Target, a DUF192 domain-containing protein from Methylomonas: MALWVSVAADRDSRERGLMHRRELGRREGMLFVYPSARRISIWMKNTLLPLDVLFLDDSGRVVAILDNLPPCRRDPCRVYQMARATKYMLEVNAGFAADNGISIGQALALPEVPYVEE

Starting design, an 88-residue minibinder: MEKKKIERMVIKVVADSKGKVSVATYIEYKKPGSTDIYRIIKIVYTNNPKGTEEALKEAKREALEFLEEAGFDIENAKKEFDEALKEL

The predicted pose of the binder on its target:
């Protein structure tokens, strides 16, 4: 399976994420990159598509999956905070992890991403 | 018609003892008429390939097909891919 991801490596792009997107191709996603590992908090505010969210450690291993997060069009929106600190988060269409046999512990190739900002 | 130009490409490969191979192609590019740098990553996933070389051939083929359809200069993309492979 092949996946093309755009990169969100600064505060503005991470906060915007996939908000307002009406379409996300079955092979598209967004990789969120932080300068250091932290307990990431996310929400689905203004996110119109259901998503799978994969959390990756420094070596690209999947350490947590939030599957089938529902859209949130109006306040209040649920906040999801991870128990483990991670540096990478991958957002894809809901069902992607199951359809592709992606499970916790699996390694994905992740290149070093330059120009990462707080 | 002006085409997107790749500014930088890096390839990363991860293989495990269970026969799964993941290949990531990191691309920085410019759009015609812009000085902004855009970034995209291709992640390819091969269960039980006949070695890492097969996984890399698949990743190259899929990346070039996508890049051509996405309006990239394909001769530039081929050159950048081949150069990035030398760094593995």
């Amino acid at each position: 399976m092949a996946l093309w991801v755009s990169v969100a490596a600064d505060r503005d792009s991470r906060e915007r994420g996939l908000m307002h997107r009406r379409e996300l191709g079955r092979r598209e996603g967004m990789l969120f990159v932080y300068p250091s590992a932290r307990r990431i908090s996310i929400w689905m505010k203004n996110t119109l598509l259901p998503l799978d969210v994969l959390f990756l450690d420094d070596s690209g291993r999947v350490v947590a999956i939030l599957d089938n997060l529902p859209p949130c069009r109006r306040d209040p929106c649920r906040v999801y905070q991870m128990a483990r600190a991670t540096k990478y988060m991958l957002e894809v269409n809901a069902g992607f992890a199951a359809d592709n046999g992606i499970s916790i512990g699996q390694a994905l190739a992740l290149p070093e991403v330059p120009y990462v900002e707080e | 018609m002006e085409k997107k130009k790749i500014e930088r490409m890096v390839i990363k490969v991860v293989a495990d003892s269970k026969g799964k191979v993941s290949v990531a192609t990191y691309i920085e590019y410019k759009k015609p008429g812009s000085t902004d740098i855009y970034r995209i990553i291709k992640i390819v996933y091969t269960n039980n390939p006949k070695g890492t070389e097969e996984a890399l051939k698949e990743a190259k083929r899929e990346a070039l097909e996508f890049l051509e359809e996405a309006g990239f200069d394909i001769e530039n993309a081929k050159k950048e891919f081949d150069e990035a492979l030398k760094e593995l």

All structures and outcomes here were computed by structure prediction, and none was measured in the laboratory.

## Trial 1: Arg8 and Val23

Introduced into the binder, Arg8 to Val and Val23 to Pro greatly compromised the predicted affinity. Arg8, in the first strand, had only grazed target Pro114, and Val23, in a loop, had grazed target Ala109. The variant could not be placed reliably on the target. Such marginal contacts hardly explain this, although proline may have distorted the neighboring backbone.

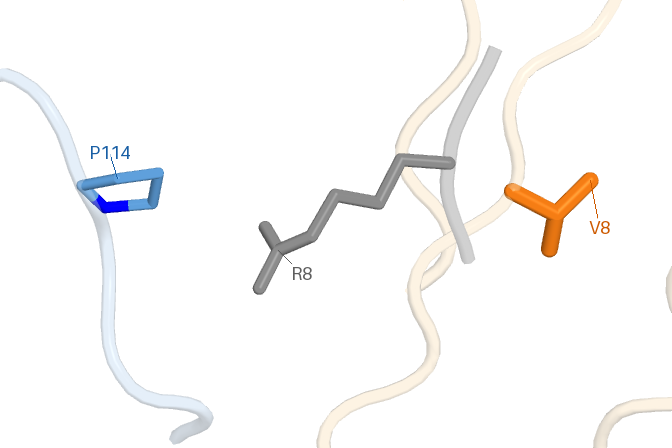
Binder Arg8 to Val near target Pro114, with the variant overlaid on the earlier pose, the old side chain gray, the new one orange and the target blue. These views use one predicted model apiece and draw its polar contacts as dashes; some don't hold up in repeat predictions, and the text doesn't count them.

## Trial 2: Ala24 and Ile40

Ala24 to Leu and Ile40 to Phe were evaluated together, and the prediction was strongly unfavorable. The binder's loop residue Ala24 had rested against target Ala109, and Ile40, in the fourth strand, against target Trp4. No dependable binding pose emerged. Both side chains grew, so crowding was possible, but neither substitution could be blamed individually.

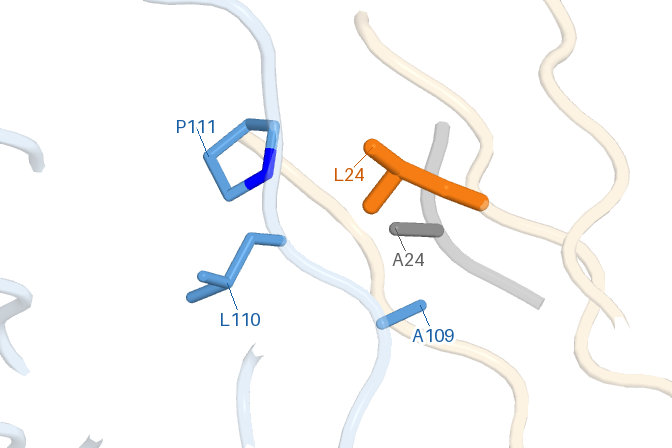
Binder Ala24 to Leu beside target Ala109, Leu110 and Pro111.

## Trial 3: Lys20 and Glu62

Here Lys20 to His and Glu62 to Ala were examined. Predicted binding was essentially unaffected. Binder position 20, in the second strand, stayed at the fringe of the interface near target Gln106. Alanine removed the salt bridge from the helical Glu62 to target Arg27, suggesting that this ion pair contributed little. The starting design remained the parent sequence.

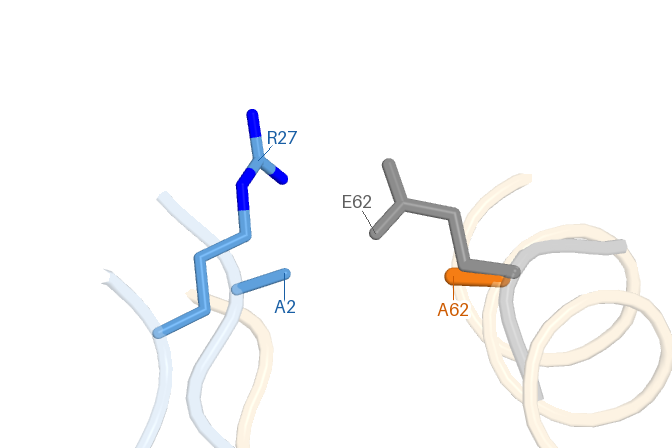
Binder Glu62 to Ala near target Ala2 and Arg27.

## Trial 4: Tyr45 and Phe66

Given Tyr45 to Ile and Phe66 to Tyr, the variant was expected to surpass the parent sequence in binding. In the binder's fourth strand, Ile45 kept the backbone hydrogen bond to target Met1 and the packing against Leu108, but gave up tyrosine's packing against Met1 and Gln106 and its hydrogen bond to Gln106. On the helix, Tyr66 met target Trp4 as phenylalanine had. Isoleucine favors β-strands and may have steadied this one, though the two effects were not separated. Both substitutions entered the parent sequence.

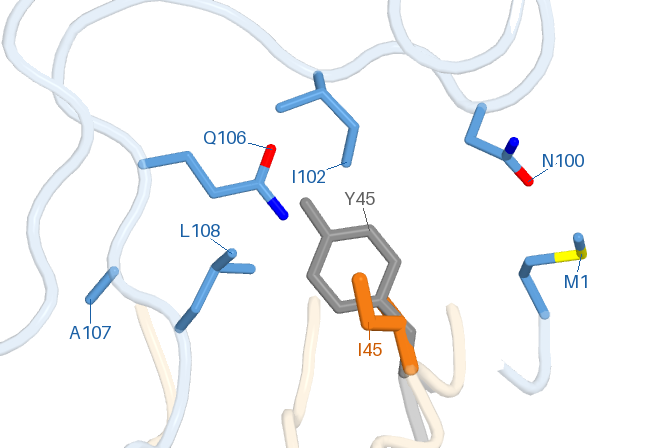
Binder Tyr45 to Ile among target Met1, Ile102, Gln106 and Leu108.

## Trial 5: Lys12 and Glu28

For Lys12 to Val with Glu28 to Gln, the computed verdict was a large loss. In the binder's first strand, Val12 retained lysine's contacts with target Ala109 and Pro111 and added Leu110. Gln28, in the third strand, remained peripheral, near target Pro114 and Tyr115. Binder Val44 and Glu62 lost contact with target Ala2, but these small shifts did not account for so large a decline.

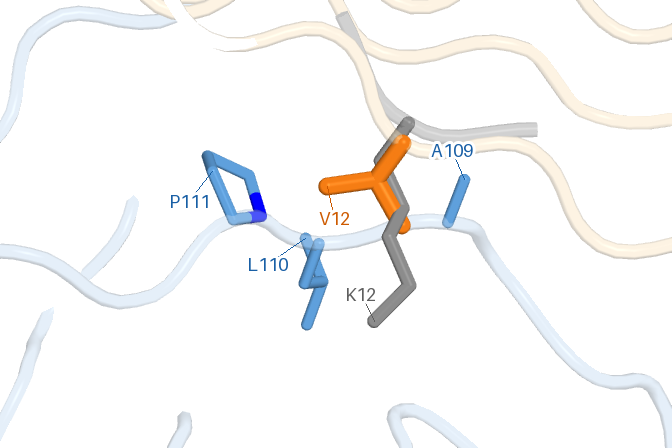
Binder Lys12 to Val beside target Ala109, Leu110 and Pro111.

## Trial 6: Asp16 and Tyr26

Introducing Asp16 to Thr and Tyr26 to Trp sharply lowered the predicted affinity. Thr16, in the binder's first strand, packed against target Ala107, which aspartate had only brushed. In the third strand, Trp26 kept tyrosine's contacts with target Pro111 and Pro114 and also reached Val7 and Val113. The added contacts did not explain the loss, and showed that touching more of the target need not improve a design.

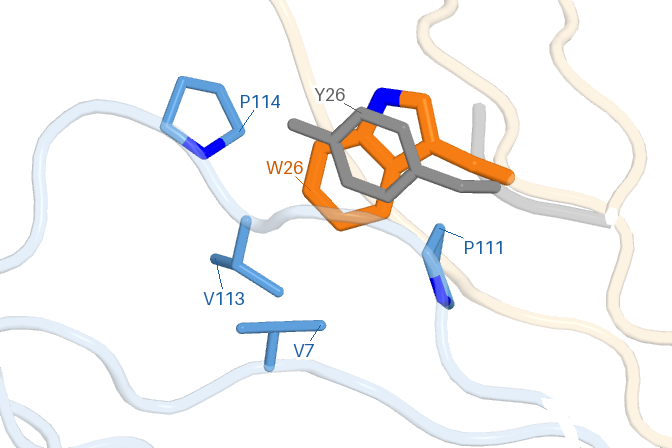
Binder Tyr26 to Trp among target Val7, Pro111, Val113 and Pro114.

## Trial 7: Arg39

Arg39 to Val was evaluated alone, and its predicted effect on binding was highly unfavorable. From the binder's fourth strand, arginine had packed against target Val7 and hydrogen bonded to the backbone of Pro114. With valine, the model found no credible complex. A long side chain with a polar tip can do both jobs, whereas valine is short and its side chain cannot hydrogen bond. Arg39 therefore probably anchored this end of the interface.

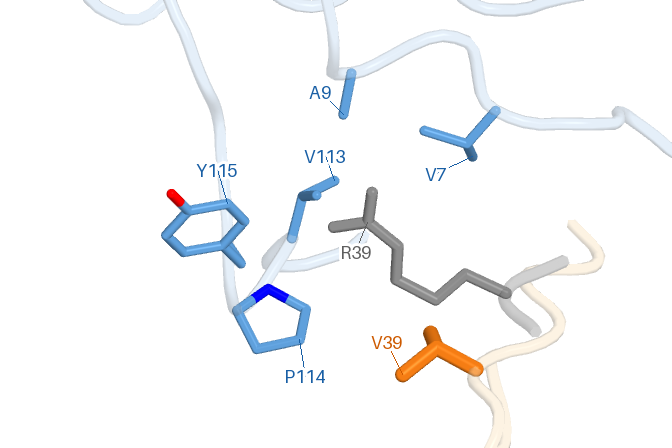
Binder Arg39 to Val near target Val7, Val113, Pro114 and Tyr115.

## Trial 8: Val14 and Tyr26

This trial examined Val14 to Asp and Tyr26 to Leu. Predicted binding was diminished. Asp14, in the binder's first strand, kept valine's contact with target Ala109 and added Ala107, placing a charge against two nonpolar side chains. Leu26 held target Pro111 but no longer reached Pro114, and binder Arg39 lost its hydrogen bond to the Pro114 backbone. Either the poorly matched charge or the missing ring could have been responsible.

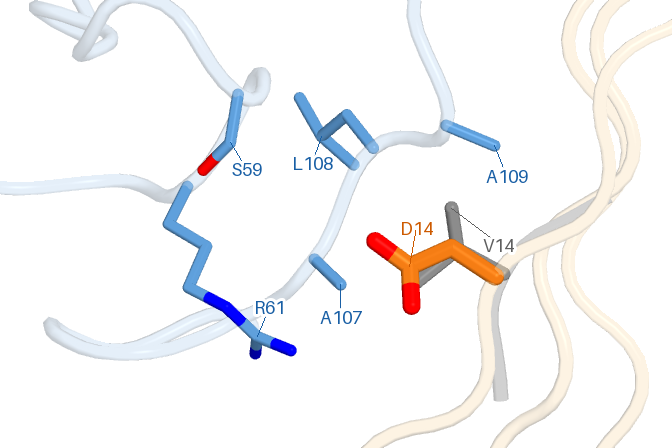
Binder Val14 to Asp near target Ala107, Leu108 and Ala109.

## Trial 9: Lys20 and Glu28

With Lys20 to Tyr and Glu28 to His, the variant was expected to bind far less well than the parent sequence. Both binder positions had been peripheral, and neither new residue made a lasting target contact. Elsewhere, binder Tyr26 and Arg39 both lost their hold on target Pro114. Since binder Glu28 was also replaced in trial 5, it may have supported this region indirectly, although it was never changed alone.

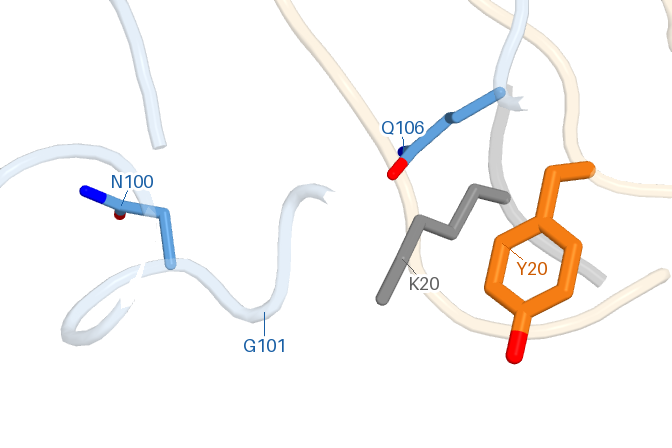
Binder Lys20 to Tyr near target Asn100, Gly101 and Gln106.

## Trial 10: Ile41 and Ile45

Ile41 to Phe with Ile45 to Phe produced a large computed loss. Both residues of the binder's fourth strand kept their backbone hydrogen bonds, to target Val5 and Met1 respectively. Phe41 added target Leu31 to its contacts with Val5, Val7 and Pro111, while Phe45 added Phe96 and Ile102. Binder Ser22, however, no longer packed against target Leu108 and Ala109. The rings may have been too bulky for the surrounding surfaces to meet closely.

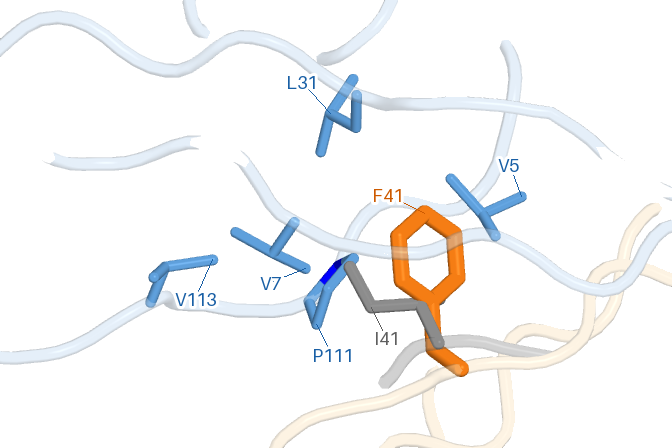
Binder Ile41 to Phe among target Val5, Val7, Leu31 and Pro111.

## Trial 11: Thr46

Introduced on its own, Thr46 to Asn greatly improved the predicted affinity. Threonine, in the loop after the binder's fourth strand, had made no persistent target contact. Asparagine hydrogen bonded to target Gln106 and the backbone of Asn100. Its amide reaches farther than threonine's hydroxyl and can both donate and accept, which probably helped fasten this end of the strand.

The interface also shifted. Binder Arg39 gained a backbone hydrogen bond with target Val7, and binder Lys12 a salt bridge with target Glu112, while binder Ser22 lost its hydrogen bond to target Ala109. Asn46 joined the parent sequence.

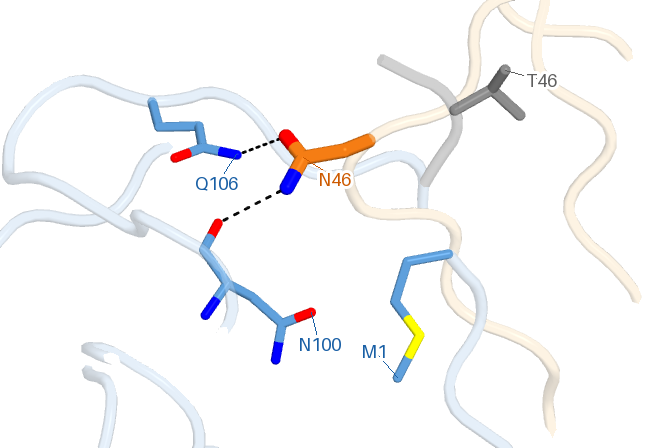
Binder Thr46 to Asn beside target Met1, Asn100 and Gln106.

## Trial 12: Lys12 and Ala24

Lys12 to Glu and Ala24 to Met were evaluated, and the prediction was neutral. Binder Glu12 exchanged the salt bridge with target Glu112 for a hydrogen bond to that residue's backbone and packing against Pro111. Met24 added target Ala109 to alanine's contacts with Leu110 and Pro111. Unless the effects cancelled, the salt bridge was dispensable and position 24 had room for a flexible side chain. Neither substitution was retained.

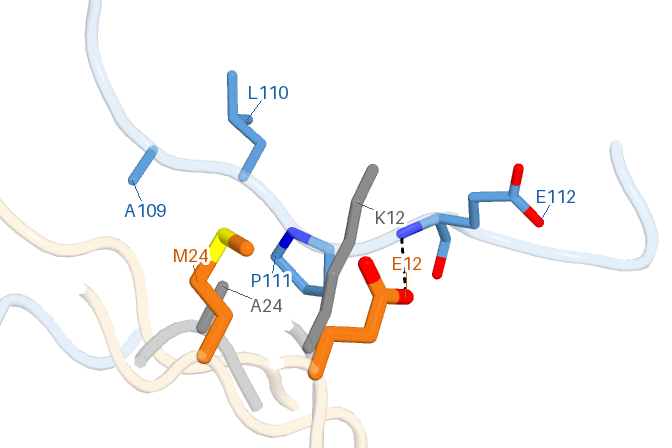
Binder Lys12 to Glu and Ala24 to Met beside target Ala109 through Glu112.

## Trial 13: Ala24 and Pro49

Next, Ala24 to Pro and Pro49 to Ile were examined. Predicted binding was enhanced. Binder Pro24 packed against target Ala109 as well as Leu110 and Pro111, whereas loop position 49 had no stable target contact before or after. Methionine had touched the same residues without benefit, so any contribution from Pro24 may have come from stiffening its loop. An indirect effect of Ile49 was also possible. Both were carried into the parent sequence.

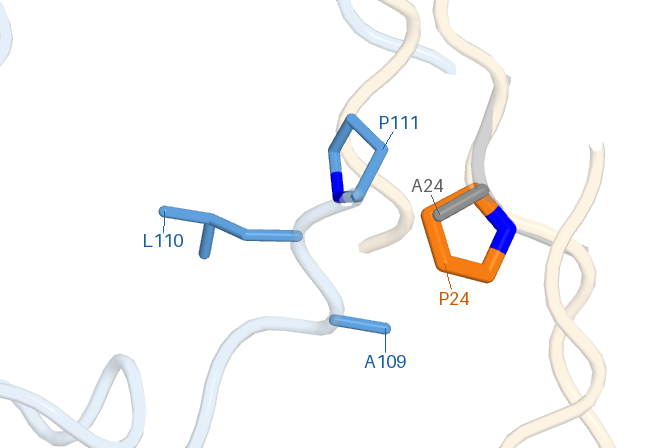
Binder Ala24 to Pro beside target Ala109, Leu110 and Pro111.

## Trial 14: Tyr26 and Ile41

Given Tyr26 to Asp and Ile41 to Glu, the variant was expected to fall short of the parent sequence in binding. Binder Asp26 lost contact with target Pro111 and Pro114. Glu41 kept its backbone hydrogen bond but stopped packing against target Val5 and Leu31, and binder Pro24 came away from the target. Carboxylates are costly to remove from water and probably suited this nonpolar patch poorly.

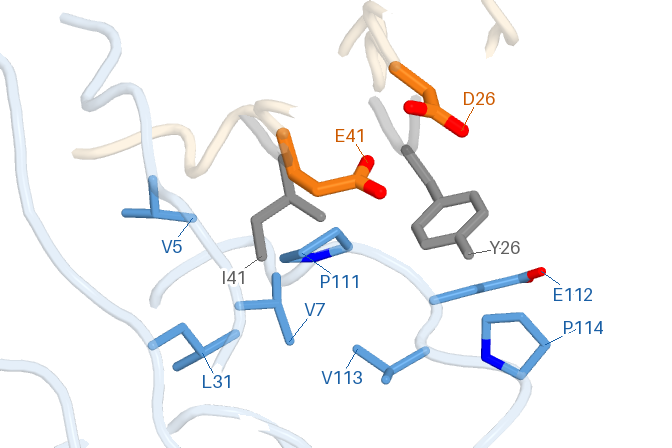
Binder Tyr26 to Asp and Ile41 to Glu near target Val5, Val7, Leu31, Pro111 and Pro114.

## Trial 15: Pro24 and Tyr26

For Pro24 to Glu with Tyr26 to Phe, the computed verdict was a loss. Binder Glu24 retained only target Pro111, and Phe26 only Pro114. The backbone hydrogen bond between binder Val44 and target Ala109 also disappeared. A charge beside the target's nonpolar loop was a plausible cause, but the missing tyrosine hydroxyl could also have mattered.

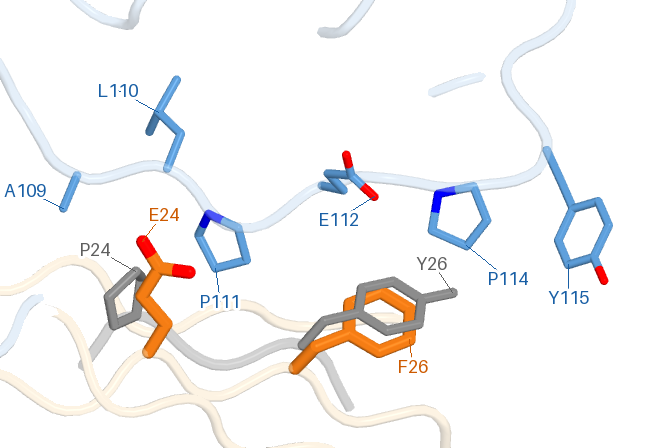
Binder Pro24 to Glu and Tyr26 to Phe near target Ala109, Leu110, Pro111 and Pro114.

## Trial 16: Lys42 and Glu69

Introduced together, Lys42 to Arg and Glu69 to Lys left the predicted affinity about the same. Arg42, in the binder's fourth strand, lay against target Ala2 and Trp4 as lysine had, consistent with their similar aliphatic stems. The helical Glu69 had scarcely reached target Arg27, and reversing its charge removed only that fleeting contact. The parent sequence was kept.

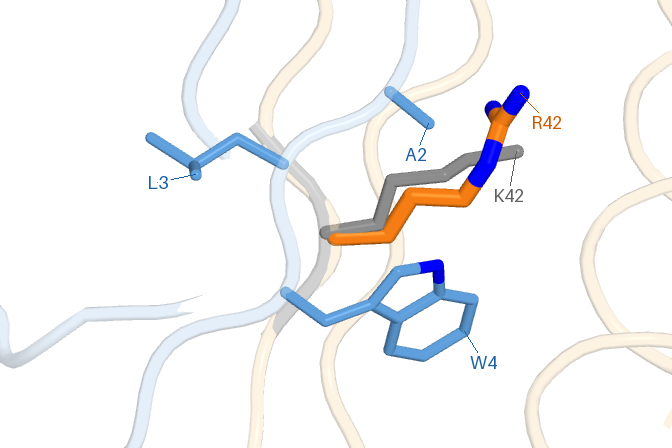
Binder Lys42 to Arg beside target Ala2, Leu3 and Trp4.

## Trial 17: Lys42 and Ile43

Lys42 to Met and Ile43 to Asp were evaluated, and the prediction was markedly unfavorable. Binder Met42 kept contact with target Trp4 but not Ala2. Asp43 preserved the backbone hydrogen bond to target Leu3 yet lost all of isoleucine's packing against Val5, Leu90, Leu108 and Leu110. Placing a charge at this hydrophobic cluster was the likelier cause, though it was not tested separately.

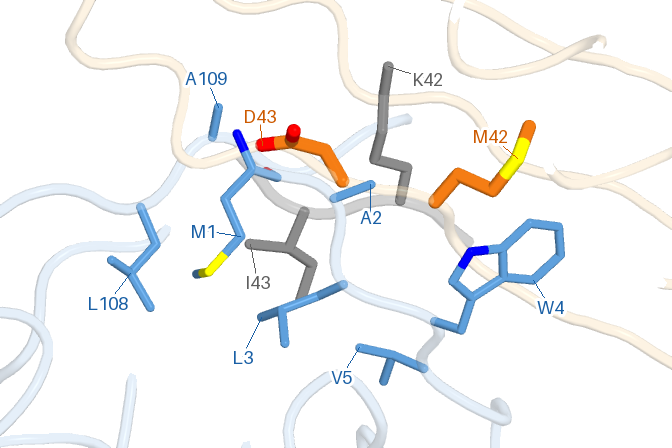
Binder Lys42 to Met and Ile43 to Asp near target Ala2, Leu3, Trp4, Val5 and Leu108.

## Trial 18: Glu62 and Glu69

Here Glu62 to Asp and Glu69 to Asp were examined. Predicted binding was little changed. On the binder's helix, the shorter Asp62 kept a hydrogen bond to target Trp4 and traded packing against Ala2 and Trp4 for a salt bridge with Arg27. Asp69 made no steady contact. Binder Asn46 lost both its hydrogen bonds to the target while Ile45 gained one to target Gln106, so those particular bonds may not fully explain asparagine's benefit. Neither substitution was kept.

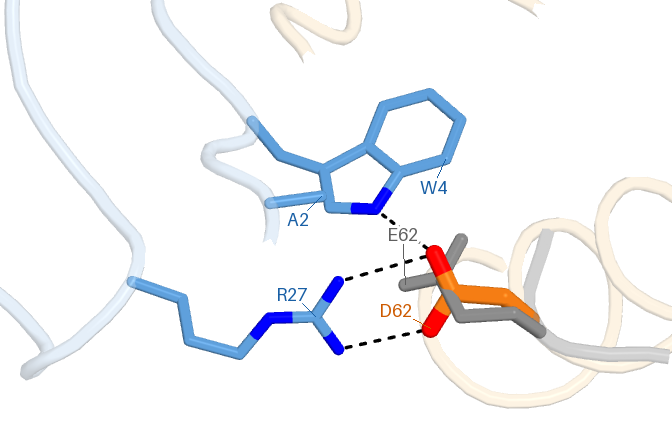
Binder Glu62 to Asp near target Ala2, Trp4 and Arg27.

## What the predictions favor

The best design came from trial 13: MEKKKIERMVIKVVADSKGKVSVPTYIEYKKPGSTDIYRIIKIVINNNIKGTEEALKEAKREALEYLEEAGFDIENAKKEFDEALKEL

It carried Ala24 to Pro, Tyr45 to Ile, Thr46 to Asn, Pro49 to Ile and Phe66 to Tyr. Its interface was modelled with confidence, and it was predicted to bind far better than the starting design.

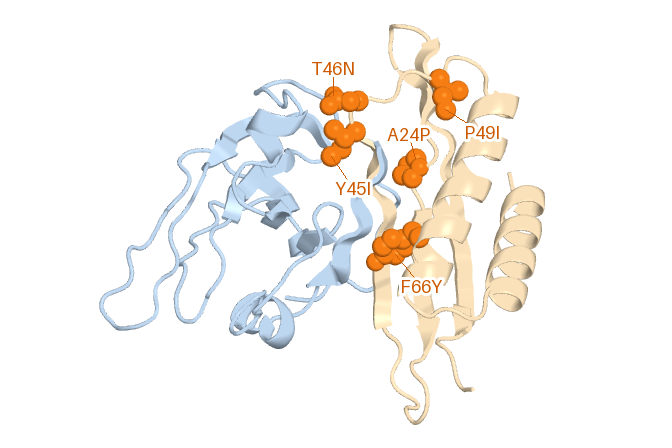
The final complex, with the target pale blue, the binder pale orange and side chains that differ from the start as orange spheres.

The predictions favored a binder strand paired with the target's first strand, through backbone hydrogen bonds from binder positions 41, 43 and 45 to target Val5, Leu3 and Met1. Isoleucine suited all three, packing into the nonpolar surface that includes target Val5, Val7, Leu31, Leu90, Phe96 and Leu108. At the strand's ends, single substitutions gave the clearest evidence, favoring the long, hydrogen-bonding Arg39 toward target Pro114 and the amide of Asn46 toward target Asn100 and Gln106.

Beside this strand, the preferred binder set a compact, nonpolar Pro24 against target Ala109 to Pro111, and Tyr26 across target Pro111 and Pro114. It surrounded target Trp4 with Ile27, Ile40, Lys42, Glu62, Ala63 and Tyr66, while salt bridges to target Arg27 and Glu112 appeared optional.

Paired substitutions gave less certain guidance on what to avoid. The predictions disfavored variants with acidic residues at binder positions 14, 24, 26, 41 or 43, with phenylalanine in place of the strand's isoleucines, or with any tested replacement of binder Tyr26 or Glu28.